Researcher: A tyrosine, the only aromatic residue in this site on a bacterial ferredoxin, sits among cysteines and basic side chains.

The target sequence is: MPRLEVEGAGVFDVEEGKRLVLAIEEDAGVDILHRCGSYAKCTTCRVEFLEGEPEKMTKAELEVLKKRNLLGQVRLSCQVLCDHDMKVRVLMTVSSTGLDGPGPKPKPEITPEPEWVEKPGS

The starting minibinder is: QNHFSARERLIYSEFMLAIDDVLQDVVREGTRADVREARRFRRQAKRYLDAGRFNAGRRVHDRMIYRFVRR

Predicted complex (target, then binder):
Amino acid sequence: MPRLEVEGAGVFDVEEGKRLVLAIEEDAGVDILHRCGSYAKCTTCRVEFLEGEPEKMTKAELEVLKKRNLLGQVRLSCQVLCDHDMKVRVLMTVSSTGLDGPGPKPKPEITPEPEWVEKPGS
Amino acid sequence: QNHFSARERLIYSEFMLAIDDVLQDVVREGTRADVREARRFRRQAKRYLDAGRFNAGRRVHDRMIYRFVRR
Repeated sequence: MPRLEVEGAGVFDVEEGKRLVLAIEEDAGVDILHRCGSYAKCTTCRVEFLEGEPEKMTKAELEVLKKRNLLGQVRLSCQVLCDHDMKVRVLMTVSSTGLDGPGPKPKPEITPEPEWVEKPGS
Repeated sequence: QNHFSARERLIYSEFMLAIDDVLQDVVREGTRADVREARRFRRQAKRYLDAGRFNAGRRVHDRMIYRFVRR
């Protein structure tokens, strides 16, 4: 089982291929935001990778990070699968923002249907 | 808006940008009725967000997501 470390929450064994945003919420118990329901139509599920940042990203992730001038600074946990060991820092939570909920529940599969591309400048 | 903290400005910007992304998709792909509805969501959300009522604006955005993105 891949290991996921969430800074400040601990280390967890997660199911192979589990969506990272769901692993953070369900396995690590962190109140990460996902305001668009994890369709890459927001950046509230943003994380920093401390270890194990994947070399690929979905086209949807790439485009929204470029539009928001965040490319190279954060990743979107809704567009990442737990298929190897990772260590992440969650950047936006219910508790840190004062919002009254994390957003619509993410589906177990990546939405929209993923088109995988290489991270630019890698 | 001059009274918003840095955190509040981040929240405001994230919601307005997300709402405008959905509206843009609806303008491109939706019916004229869909566009009118999406513009109504945007106006309602913006009114709340401008007033610093971030949870009310959040709830309008959630309805917009369920209507146009998640179905």

How do they meet?

Modeller: The structures and binding effects are all computed, with no experimental measurement behind them. On binder helix 1, Glu14 hydrogen-bonds to target Thr43 and forms salt bridges with target Arg46 and Arg68. Helix 3 lies against the target loops carrying Arg35 and Asp100, and the binder's tail reaches that tyrosine, Tyr39. This design is our reference until another betters it.

Researcher: What happens with Ile11→Asn and Leu17→Glu in helix 1?

Modeller: Predicted affinity falls. In the reference, Ile11 rests against target Thr97 and Leu17 against target Arg68. This design has no reliable pose, so lost nonpolar packing is only a possible cause.

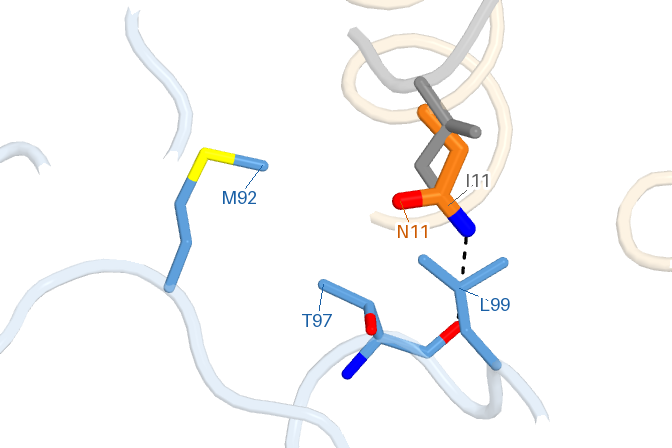
Ile11→Asn near target Met92, Thr97 and Leu99, with the old side chain gray, the new one orange and target residues blue. These views use one predicted model apiece and draw its polar contacts as dashes; only those that persist from model to model count as bonds in the text.

Researcher: And Glu14→Asn with Asp62→Trp in helix 3?

Modeller: Predicted affinity falls sharply. The binder cannot be placed with confidence. Both edits remove acids that pair with target arginines, Arg35 in the case of Asp62, so lost charge pairing is a plausible reason.

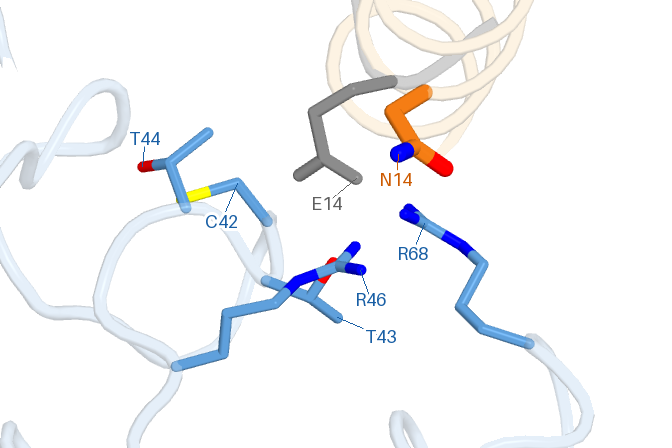
Glu14→Asn, overlaid on the reference pose, near target Thr43, Arg46 and Arg68.

Researcher: What about Arg7→Ala and Glu14→Gln, both in helix 1?

Modeller: There is a large fall in predicted affinity, and the pose is uncertain. Alanine cannot make Arg7's hydrogen bond to the backbone of target Ser96, while glutamine keeps glutamate's length without its charge. Either loss could contribute.

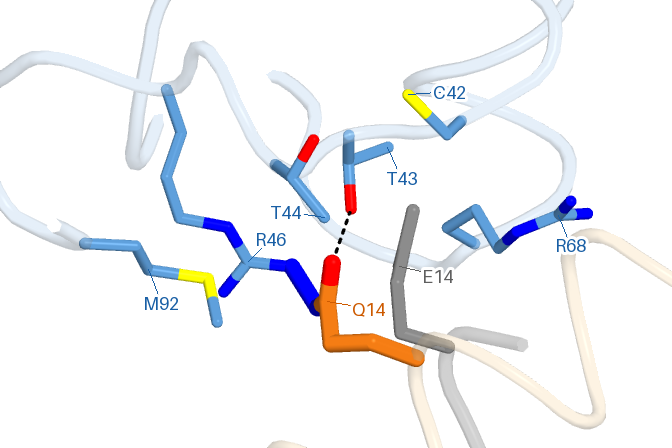
Glu14→Gln beside target Thr43, Arg46 and Arg68.

Researcher: How do Phe15→Trp in helix 1 and Arg58→Gln in helix 3 fare?

Modeller: Predicted affinity hardly moves. The larger ring stays on target Arg35 and trades target Leu99 for Thr44. Gln58 removes a positive charge beside target Arg35 but gives up a salt bridge to target Asp100, so the effects may cancel.

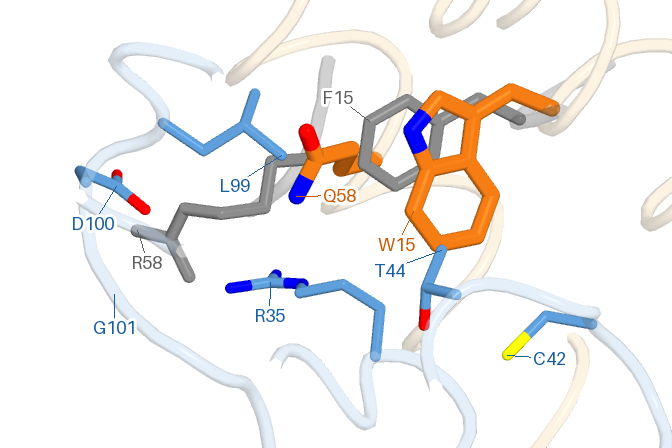
Arg58→Gln and Phe15→Trp among target Arg35, Thr44, Leu99 and Asp100.

Researcher: Suppose Glu14→Trp comes with Arg70→Ser in the tail?

Modeller: Predicted affinity falls steeply. No dependable pose emerges, but tryptophan puts a bulky neutral ring where an acid meets arginines. Serine is probably too short to replace Arg70, which lies against target Tyr39 and Pro104 and hydrogen-bonds to the target backbone at Gly37 and Lys105.

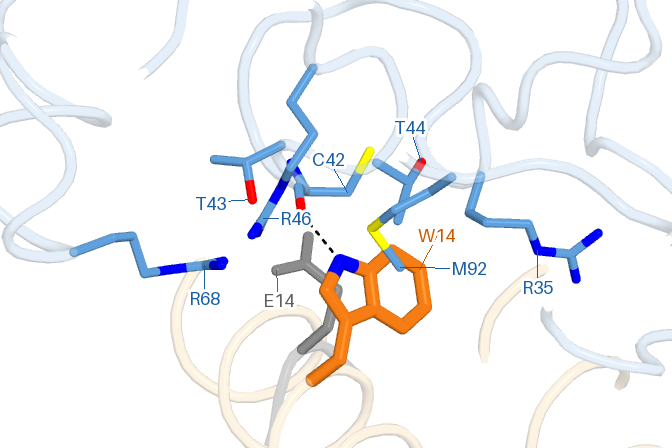
Glu14→Trp with target Thr43, Arg46, Arg68 and Met92.

Researcher: What of Leu17→Asp with Ile65→Met in helix 3?

Modeller: That leaves predicted affinity about level. Asp17 still touches target Arg68 and adds a backbone hydrogen bond to it, while Met65 takes over isoleucine's contact with target Cys36. Binder Arg70 loses its hydrogen bonds, perhaps offsetting any gain.

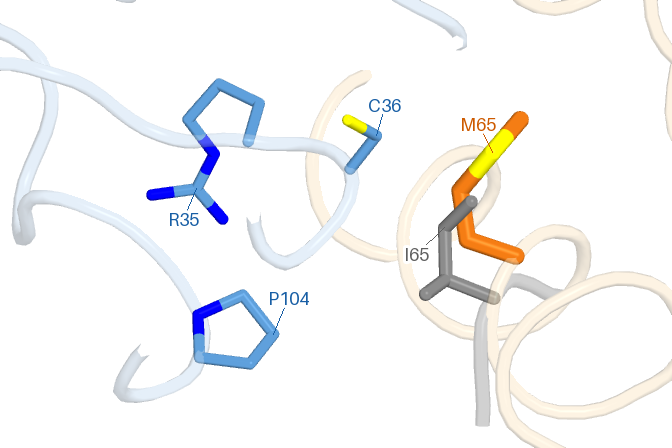
Ile65→Met near target Arg35, Cys36 and Pro104.

Researcher: And Glu14→Asp with Asp62→Phe?

Modeller: Predicted affinity falls a long way, with no trustworthy pose. Aspartate keeps the charge but may not reach glutamate's partners. Phenylalanine, however, cannot form the salt bridge to target Arg35, so the shorter acid cannot be singled out.

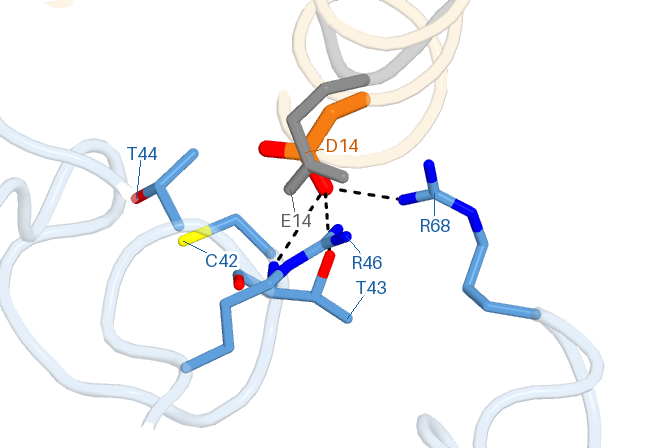
Glu14→Asp near target Thr43, Arg46 and Arg68.

Researcher: What does Leu17→Asp do alongside Arg58→Gly?

Modeller: Predicted affinity rises greatly, and this design becomes the reference. Asp17 stays against target Arg68. Gly58 only grazes target Arg35, shedding both the like-charge encounter and the bridge to target Asp100. Elsewhere, binder Ile11, Asp21 and Val69 gain packing against target Leu99, Lys67 and Lys41 respectively, though Glu14 loses its bridge to target Arg68.

The earlier designs containing Asp17 or Gln58 hold level, so removing bulk as well as charge at 58 may let the binder settle better. Neither edit is tested alone, though.

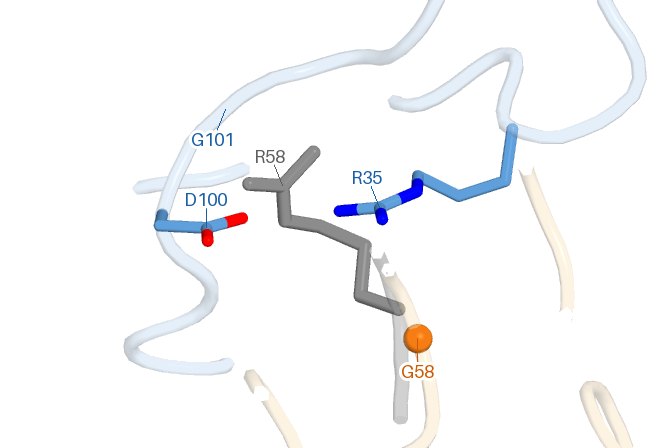
Arg58→Gly beside target Arg35, Asp100 and Gly101.

Researcher: From there, what about Leu10→Met in helix 1 and Asp62→Lys?

Modeller: Predicted affinity falls heavily. The binder shifts, and neither new residue holds a steady contact, so Leu10's packing against target Met92 and Asp62's salt bridge are gone. Repulsion between the lysine and target Arg35 could drive the shift.

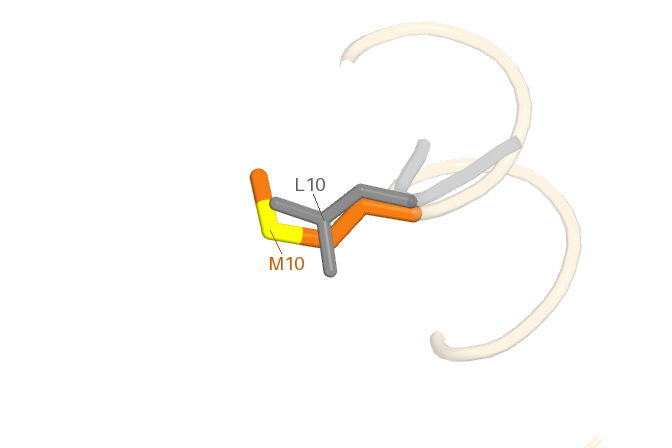
Leu10→Met, with the old binder overlaid on the new pose and no target residue near enough to draw.

Researcher: And Asp17→Leu with its neighbour Ala18→Thr?

Modeller: Predicted affinity rises, and both edits pass into the reference. Thr18 keeps alanine's contact with target Cys42, adds packing against target Lys41 and hydrogen-bonds to that lysine's backbone. A small hydroxyl side chain plausibly suits this exposed loop. Leu17 lies against target Arg68 as aspartate does, and Glu14 regains its bridge to that arginine, so the credit may be shared.

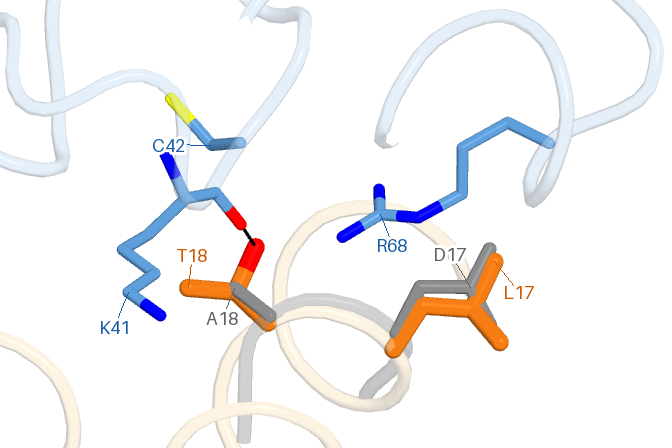
Ala18→Thr and Asp17→Leu with target Lys41, Cys42 and Arg68.

Researcher: How does Glu14→Gln do with Phe15→Lys?

Modeller: The fall in predicted affinity is large, and the pose is unresolved. Besides neutralizing Glu14, this design replaces a ring lying against target Arg35 and Leu99 with a positive charge, which that arginine may repel.

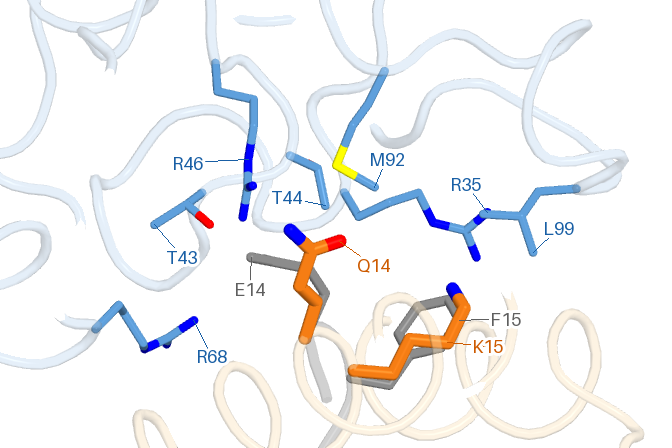
Glu14→Gln and Phe15→Lys, overlaid on the reference pose, near target Arg35, Arg46, Arg68 and Leu99.

Researcher: What about Asn55→Leu in helix 3 with Arg70→Glu?

Modeller: Predicted affinity is essentially unchanged. Leu55 keeps contact with target Leu99 and Asp100 but loses asparagine's hydrogen bond to the latter's backbone. Glu70 retains target Pro104 and leaves Tyr39. Apparently neither that bond nor a positive charge at 70 is essential.

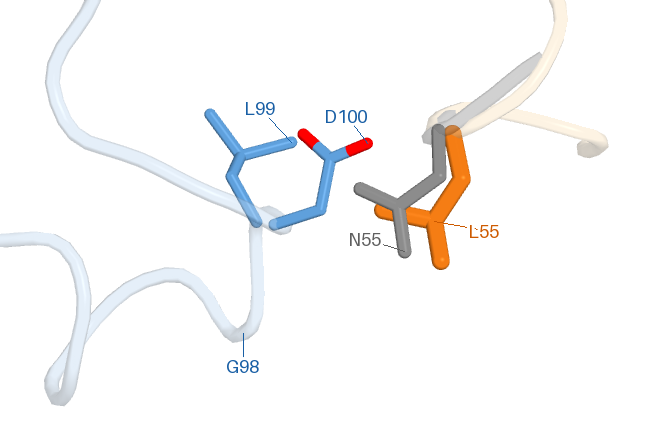
Asn55→Leu beside target Gly98, Leu99 and Asp100.

Researcher: And Asn55→Ile with Arg59→Lys, a turn along the helix?

Modeller: Predicted affinity holds steady. Ile55 touches only target Asp100, and Lys59 fails to keep arginine's salt bridge to it. The contacts don't explain why these losses cost so little.

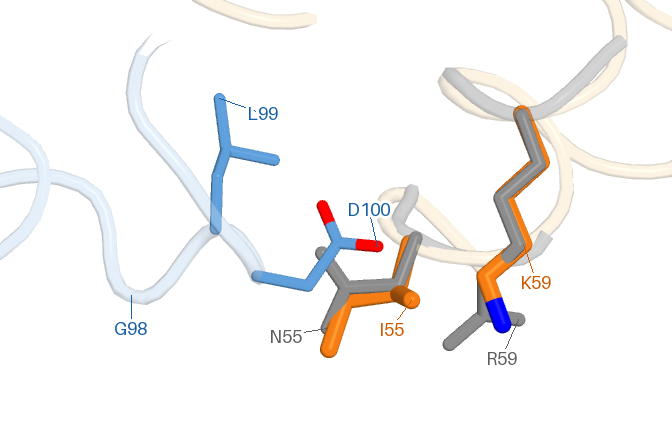
Asn55→Ile and Arg59→Lys near target Gly98, Leu99 and Asp100.

Researcher: What follows from Leu10→Phe and Asp21→Ser in helix 1?

Modeller: A fall in predicted affinity. Phe10 keeps target Met92 and also reaches target Arg46, but Ser21 lacks aspartate's salt bridges to Lys67 and Arg68 on the target's helix. The lost charge pairing may outweigh the added packing.

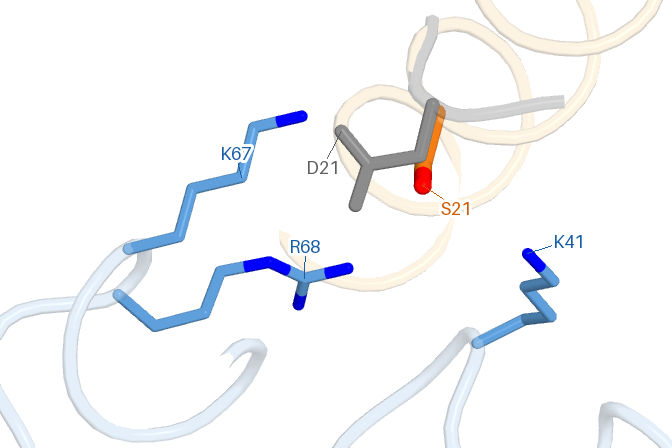
Asp21→Ser near target Lys41, Lys67 and Arg68.

Researcher: How about Arg7→Leu with Val69→Asp at the end of helix 3?

Modeller: Here predicted affinity falls. Leu7 touches target Thr97 but gives up the hydrogen bond to target Ser96. Asp69 loses valine's contact with target Tyr39, and binder Arg70 comes away from target Tyr39 and Pro104. An acid may be a poor partner for that aromatic surface.

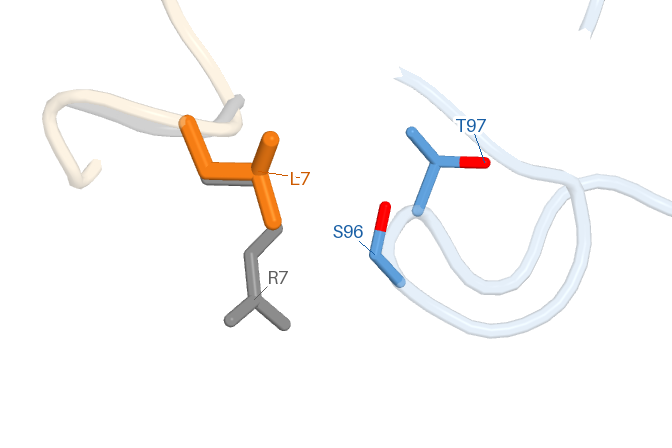
Arg7→Leu beside target Ser96 and Thr97.

Researcher: And Glu14→Lys with Leu17→Arg?

Modeller: Predicted affinity falls far below the reference. Lys14 puts positive charge beside target Arg46, and Arg17 does the same beside target Arg68. Repulsion probably compounds the loss of glutamate's salt bridges and hydrogen bonds.

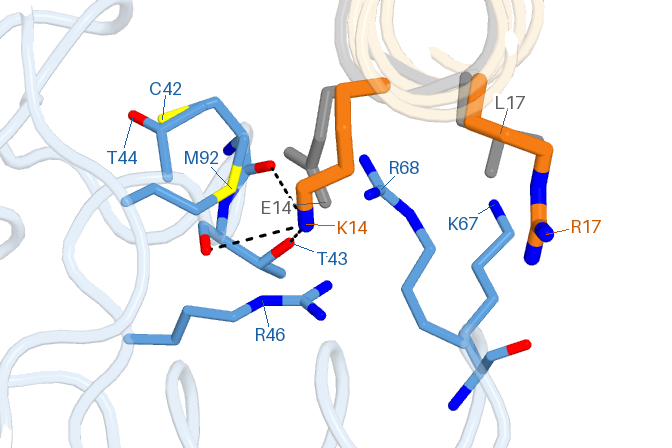
Glu14→Lys and Leu17→Arg among target Thr43, Arg46, Lys67 and Arg68.

Researcher: What do Ile65→Met and Arg70→Ile give?

Modeller: Predicted affinity rises, making this the reference. Met65 stays on target Cys36, while Ile70 keeps target Tyr39 and Pro104 and adds Gly37. Nearby, binder Tyr66 meets target Pro104, and the backbone of binder Arg71 hydrogen-bonds to target Tyr39 and Lys107. A nonpolar residue may seat the tail better, though methionine's share cannot be separated.

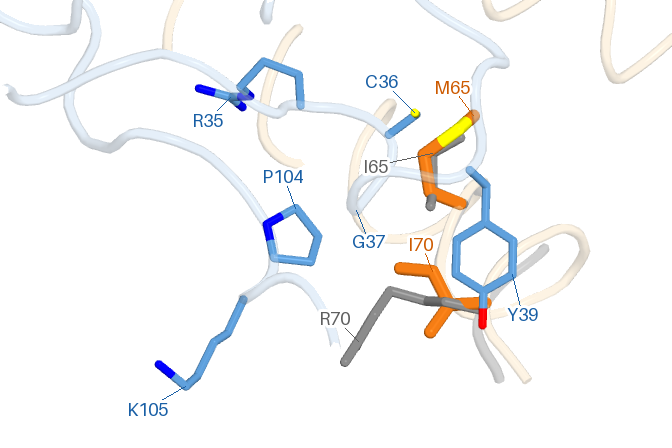
Arg70→Ile and Ile65→Met with target Cys36, Gly37, Tyr39 and Pro104.

Researcher: Which design is best overall?

Modeller: That one, with predicted affinity far above the start. It carries Ala18→Thr, Arg58→Gly, Ile65→Met and Arg70→Ile.

Its sequence is: QNHFSARERLIYSEFMLTIDDVLQDVVREGTRADVREARRFRRQAKRYLDAGRFNAGGRVHDRMMYRFVIR

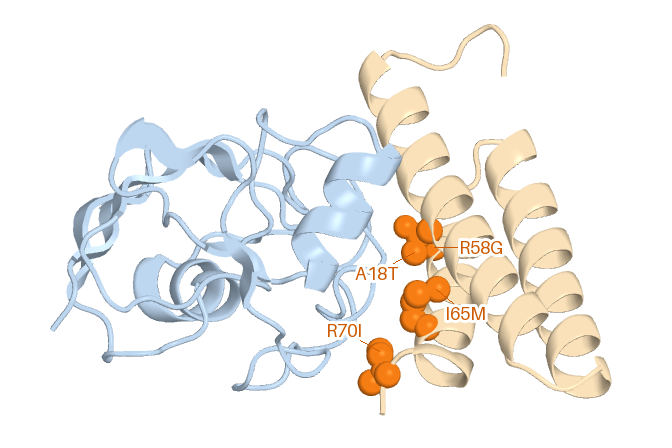
The whole final complex, with the target pale blue, the binder pale orange and side chains that differ from the start as orange spheres.

Researcher: So what does this target want from a binder?

Modeller: The predictions favor acids facing its basic residues: binder Glu14 at target Arg46 and Arg68, Asp21 at target Lys67 and Arg68, and Asp62 at target Arg35. Every design replacing Glu14 or Asp62 fares far worse, although each carries a second edit.

Around those acids, they favor a small hydrogen-bonding side chain at binder position 18, minimal bulk at 58, and nonpolar packing at 10, 11, 15, 65, 69 and 70. Position 17 accepts leucine or aspartate, and 55 and 59 appear tolerant. They disfavor positive charge facing the target's arginines, and an acid at binder position 69 beside target Tyr39.